A phenylalanine in a loop of the target, a DUF4304 domain-containing protein, offered both a packing surface and a backbone hydrogen bond. A 64-residue minibinder laid its second helix across this spot, while its loops and other helices reached the surrounding target loops. All structures and binding effects described here were predicted by computer, and none was measured at the bench.

Target sequence: MALPEHSKIINKVARGIFKEYGIERKGQSRTWLDDQYWYTTIIEFQPFKDRQGTCLNVGINFHWYEQEYFSFDIGNRESDFIDFKSEKQFQSEMESLTEKALKLTIELRKKMADLKSAEQTIINHKFTSDNLWGNYHRAIICGLNNEPKKSDKYFNEILKNDFDAPWAKKLKDRILVLKTDLNNVAKFQNNIDRIIERTRKEKKLKEIEIKNVW

Starting binder, the first baseline: SFLAEYYENEGDQEMAKSRALSALRDYPGDLQAVADALDPDSTEEFAERFLDELEATGELEEFR

Here is the predicted structure of the unmutated complex.
Amino acid sequence: MALPEHSKIINKVARGIFKEYGIERKGQSRTWLDDQYWYTTIIEFQPFKDRQGTCLNVGINFHWYEQEYFSFDIGNRESDFIDFKSEKQFQSEMESLTEKALKLTIELRKKMADLKSAEQTIINHKFTSDNLWGNYHRAIICGLNNEPKKSDKYFNEILKNDFDAPWAKKLKDRILVLKTDLNNVAKFQNNIDRIIERTRKEKKLKEIEIKNVW
Amino acid sequence: SFLAEYYENEGDQEMAKSRALSALRDYPGDLQAVADALDPDSTEEFAERFLDELEATGELEEFR
């Protein structure tokens, strides 16, 4: 099976740069994962069927809500489309693009390594779905950091919404369960760990050494 | 399948599904948001066909 030359260049450059940082390719795809247990940074060299080349997407996907799919909860598109015009041109541009992706990923690792820094990053971020999913992420990190009043406030903002679709009911039911343990940080943290483990399995992520994060 | 004709790799099909589902979550009822999430050149017609495929495989249960 012969891949197009531009795809071969992307895979070779990305593997060469990402390998020493533990950033691994997601199956046979243009997507690379920096899996940090409770979140994954997604690095996607997005394919276009009718154009040879790529654009770069980089973002965090949190694992503290059961879903089978990835989402870009923080971040998104990081480049314009880069056309493949020659091997030399594309090799050079993919090296630059991949180094940019690595830099962004390492910066995200730093922001998220300290849970108080992670809280500030998440609270201050303007999410696409700010009043629903944004407030969920804010509520979770505050609860993990033993700030139950802040967490409760963010959860309650979500509960004010009157969406009645099945996804909204599932979200609200999850919130009602999580709120019962807000004043017991050890239990709240354990409940979030269990959600993360189930979600990681649903996303078919590799098992990794569980770190004592909270 | 329709997805196999559009995406060469199974992993890229999975990521396209992820982007579509994420758009449905973030922008409920917005077919153009799904189209935009799939591909800058996508149309609402293409997005609709994509979602029909997901519906046929049961992947849209929570979004009905």

## Mutant 1: D26P/E62A

Binder D26, in helix 2, rested against target T128 and S129. Binder E62, in helix 5, met target W167 through packing and a backbone hydrogen bond. When D26P/E62A was evaluated, the result was a far looser predicted binder than the baseline. No reliable binding arrangement emerged. Proline may have distorted helix 2, but neither swap was tested alone.

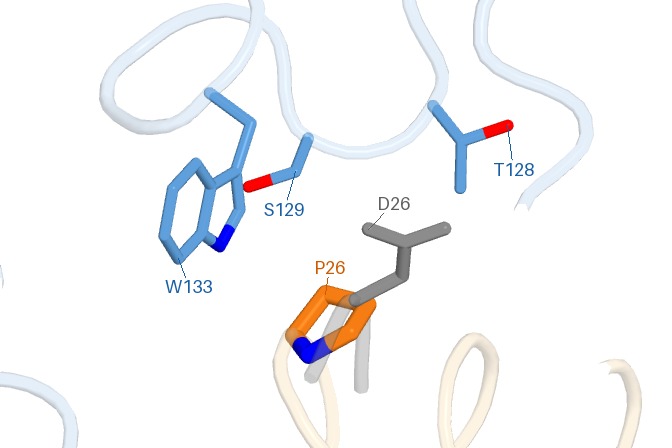
D26P, overlaid on the baseline pose near target T128, S129 and W133, with the old side chain gray, the new one orange and target residues blue. Throughout, dashed lines are the polar contacts of just the one model drawn; the text goes by what most predictions agree on, which may be fewer bonds.

## Mutant 2: S18H/D41G

Binder S18, in helix 2, lay against that loop phenylalanine, target F70, and hydrogen-bonded to its backbone. Binder loop residue D41 grazed target F48 and R51. Of the baseline and S18H/D41G, the better predicted binder was the baseline. Histidine kept the F70 contacts and added target Y69, while glycine held no lasting contact. Packing on target T128 and W167 lapsed, so the larger ring or the looser loop may have shifted the binder.

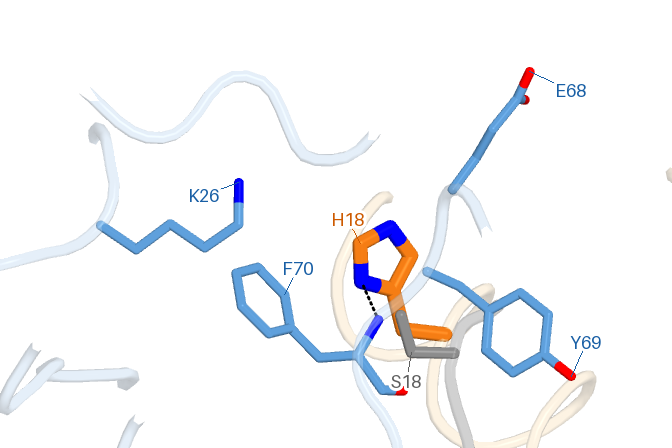
S18H beside target K26, E68, Y69 and F70.

## Mutant 3: A37Y

Binder A37, in helix 3, only brushed target Q46. The binder bearing A37Y was predicted to engage the target less tightly than the baseline. Tyrosine merely skimmed target Q46 and T128, while binder F63 gained target Y69 and binder E62 lost its packing on target W167. The added bulk apparently found no pocket.

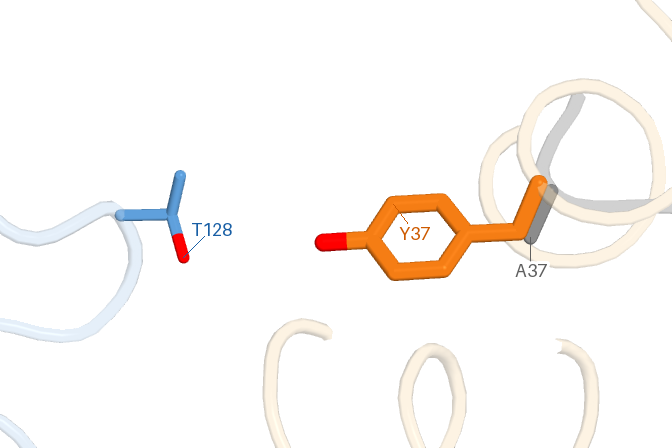
A37Y near target T128.

## Mutant 4: Y6V/P40V

Binder Y6, in helix 1, leaned on target K49, and binder loop residue P40 on target F48. With Y6V/P40V, the binder was expected to bind much as before, and the baseline stood. Each valine kept its predecessor's partner, suggesting that neither contact required a ring.

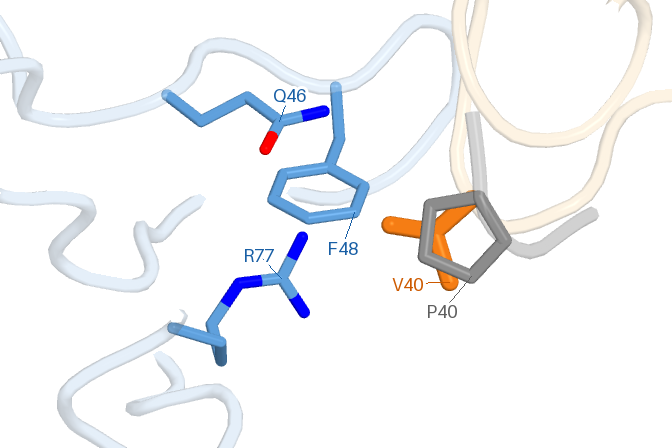
P40V with target Q46, F48 and R77.

## Mutant 5: E14A

Binder E14, in helix 2, made glancing contact with target K26. On evaluation, E14A gave about as tight a modelled binder as the baseline, and it was not kept. Alanine had no stable target partner, so the glutamate had probably contributed little here.

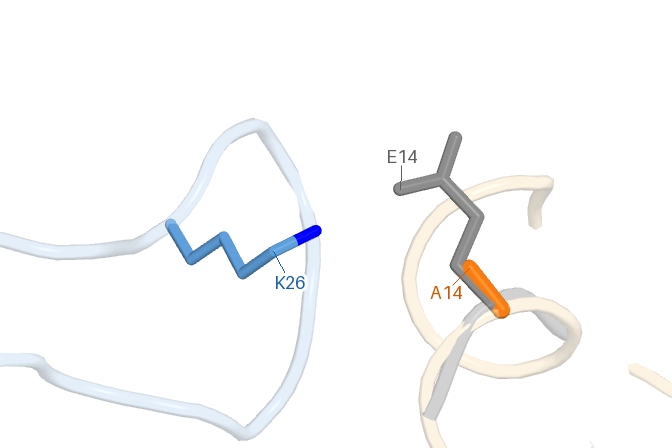
E14A near target K26.

## Mutant 6: R25L

Binder R25, in helix 2, formed a salt bridge with target D73, hydrogen-bonded to target Q67 and S71, and lay against target W133. Between the baseline and R25L, the prediction favored the baseline by far. The mutant could not be placed on the target with confidence. Leucine is shorter and nonpolar, and presumably could not replace that polar network.

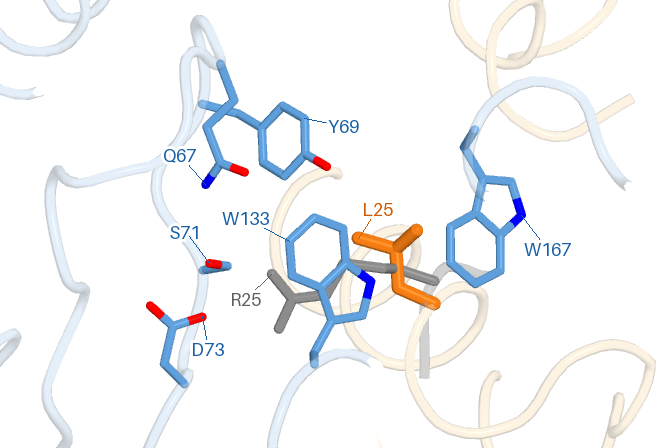
R25L among target Q67, S71, D73 and W133.

## Mutant 7: D39E

Binder loop residue D39 sat against target F48. The binder bearing D39E was computed to engage the target about as tightly as the baseline, which stayed in place. Glutamate retained F48 and reached the backbone of target K49, but the new hydrogen bond brought no evident gain.

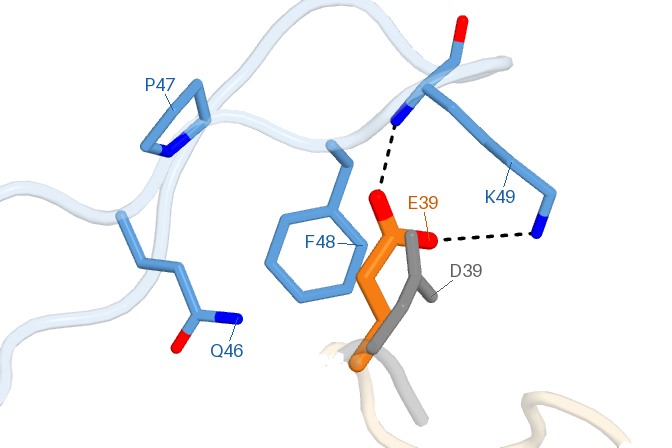
D39E alongside target Q46, P47, F48 and K49.

## Mutant 8: R25F

This swap put a ring in place of binder R25, the partner of target Q67, S71, D73 and W133. With R25F, the binder was predicted to bind far less avidly than the baseline. Again no dependable pose appeared. Since neither leucine nor phenylalanine sufficed, arginine's charge and hydrogen bonds probably mattered more than nonpolar bulk.

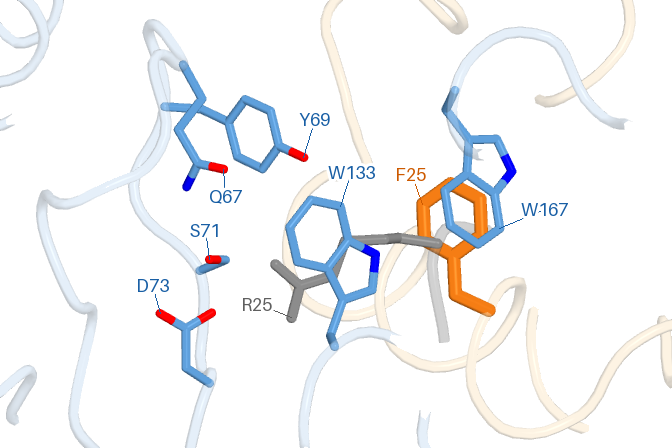
R25F among target Q67, S71, D73 and W133.

## Mutant 9: L21Y

Binder L21, in helix 2, nestled against target Y69. Evaluating L21Y yielded a looser predicted binder than the baseline. Tyrosine still met Y69, as binder F63 now did, but binder S18 lost its packing on target F70 and binder E62 let go of target W167. The larger side chain may have propped the helix away.

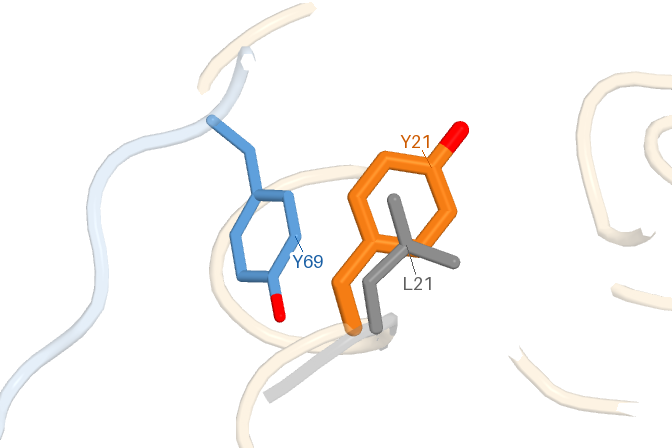
L21Y beside target Y69.

## Mutant 10: S18E

Glutamate replaced binder S18, which had touched target F70 and bonded to its backbone. Of the baseline and S18E, the baseline was by far the better modelled binder. The mutant found no convincing placement. Its longer side chain may have crowded F70, and its charge may have been repelled by nearby target E68.

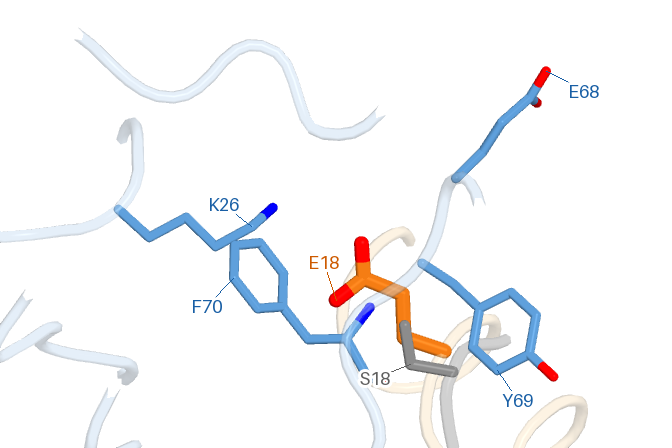
S18E with target K26, E68, Y69 and F70.

## Mutant 11: N9D/Y27T

Binder loop residues N9 and Y27 rested on target Q28 and T128, respectively. The binder bearing N9D/Y27T was predicted to engage the target more tightly than the baseline, and replaced it. Aspartate only grazed target L3 and Q28, and threonine scarcely reached T128. These lighter contacts did not explain the gain, and neither swap could be credited alone.

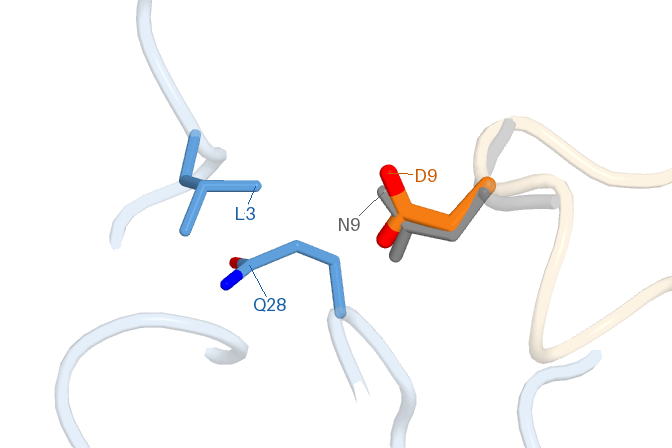
N9D near target L3 and Q28.

## Mutant 12: E8P

Binder loop residue E8 lightly touched target P4. With E8P, the binder was expected to bind more avidly, and the swap joined the baseline. Proline made no persistent contact, but binder Y7 now met target P47, binder F46 met target K49, and binder D39 bonded to the K49 backbone. Proline restricts backbone motion, and may have steadied the loop in a useful shape.

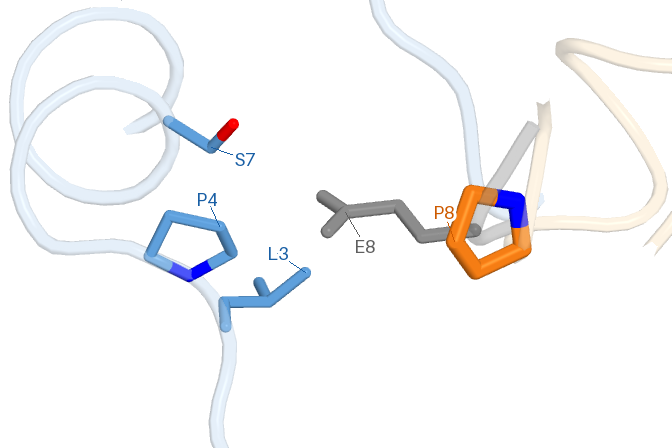
E8P near target L3, P4 and S7.

## Mutant 13: L21W/S42Y

Binder L21 lay against target Y69, while binder loop residue S42 brushed target K49. Under evaluation, L21W/S42Y was a far looser computed binder than the baseline. Both new rings kept those contacts, but binder S18 lost its packing on target F70, binder R25 a backbone hydrogen bond to target W133, and binder P28 its contact with target F163. Crowding at position 21 would echo L21Y, although S42Y may have contributed.

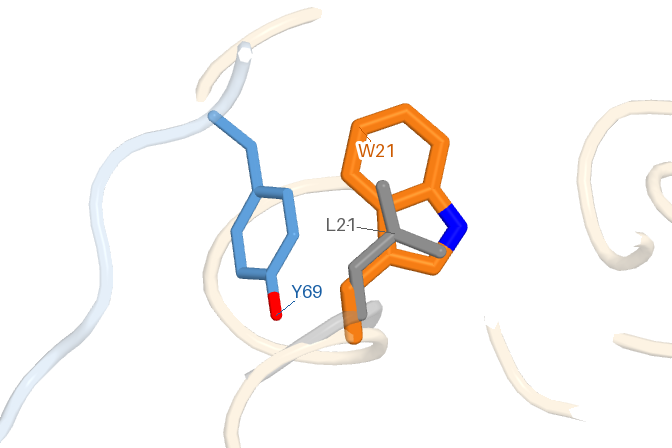
L21W beside target Y69.

## Mutant 14: S18H/D26R

In helix 2, binder S18 engaged target F70, and binder D26 touched target S129. Of the baseline and S18H/D26R, the better predicted binder was the baseline. Histidine again added target Y69, while arginine left S129 and just reached target T128. Binder R25 traded a hydrogen bond to target W133 for one to Y69. Both S18H mutants had fallen behind, casting suspicion on histidine without isolating it.

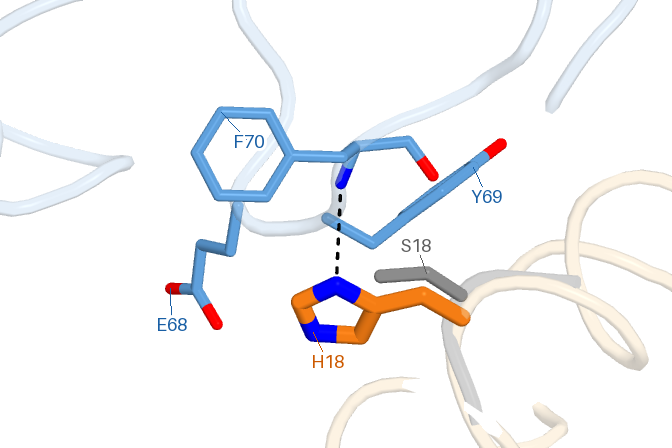
S18H with target E68, Y69 and F70.

## Mutant 15: G11A

Binder G11, early in helix 2, shared a backbone-to-backbone hydrogen bond with target Q28. The binder bearing G11A was modelled as engaging the target less tightly than the baseline. Alanine touched target S29, but the bond disappeared. Its methyl group probably held the two backbones apart.

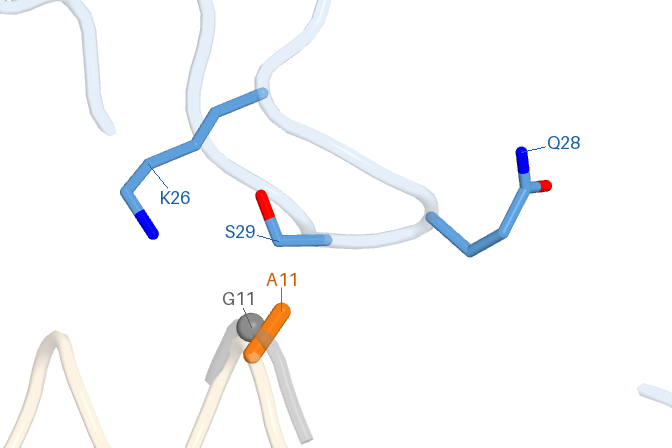
G11A next to target K26, Q28 and S29.

## Mutant 16: K17R

Binder K17, in helix 2, had no consistent target partner. With K17R, the binder was predicted to bind more avidly, and the swap entered the baseline. Arginine formed a salt bridge with target E68, and binder S22 gained a hydrogen bond to the backbone of target F70. Arginine's longer reach and broad charged tip probably helped, despite lost packing on target W167 and a close approach of binder D41 to the like-charged target D50.

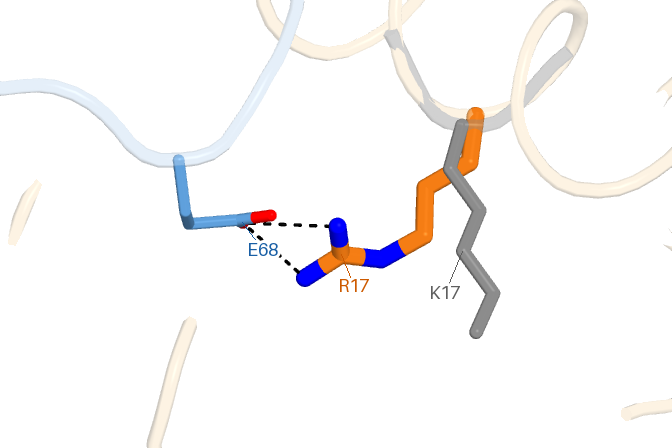
K17R near target E68.

## What the predictions favored

The best design carried E8P/N9D/K17R/Y27T. Its interface was modelled with confidence, and its predicted binding was far better than that of the starting binder.

Final sequence: SFLAEYYPDEGDQEMARSRALSALRDTPGDLQAVADALDPDSTEEFAERFLDELEATGELEEFR

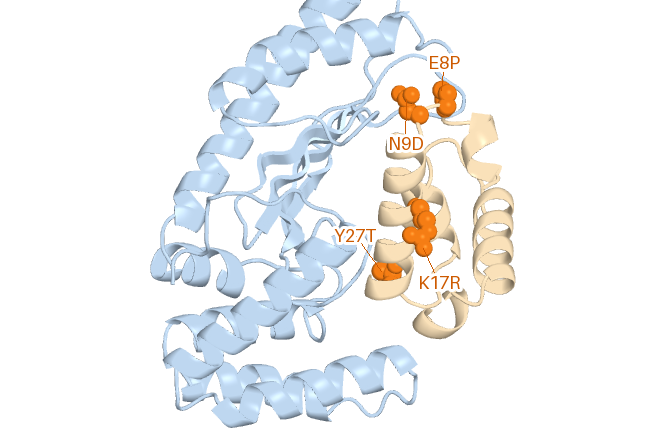
The final complex, with the target pale blue, the binder pale orange and side chains changed from the start as orange spheres.

Binder helix 2 carried the interface. Along it, the predictions favored arginine at 25 for target D73 and Q67, arginine at 17 for target E68, glycine at 11 for the backbone of target Q28, a small serine at 18 against target F70, and a moderately sized leucine at 21 against target Y69. Binder D12, M15, R19 and S22 also made contacts, but were never varied.

In the binder's loops, the predictions favored proline at 8 and the pairing of aspartate at 9 with threonine at 27. Binder positions 6, 14, 39 and 40 tolerated the swaps tried. The changes to avoid, by prediction, were nonpolar replacements at 25, larger side chains at 11 and 18, aromatic rings at 21 and 37, and the combination D26P/E62A.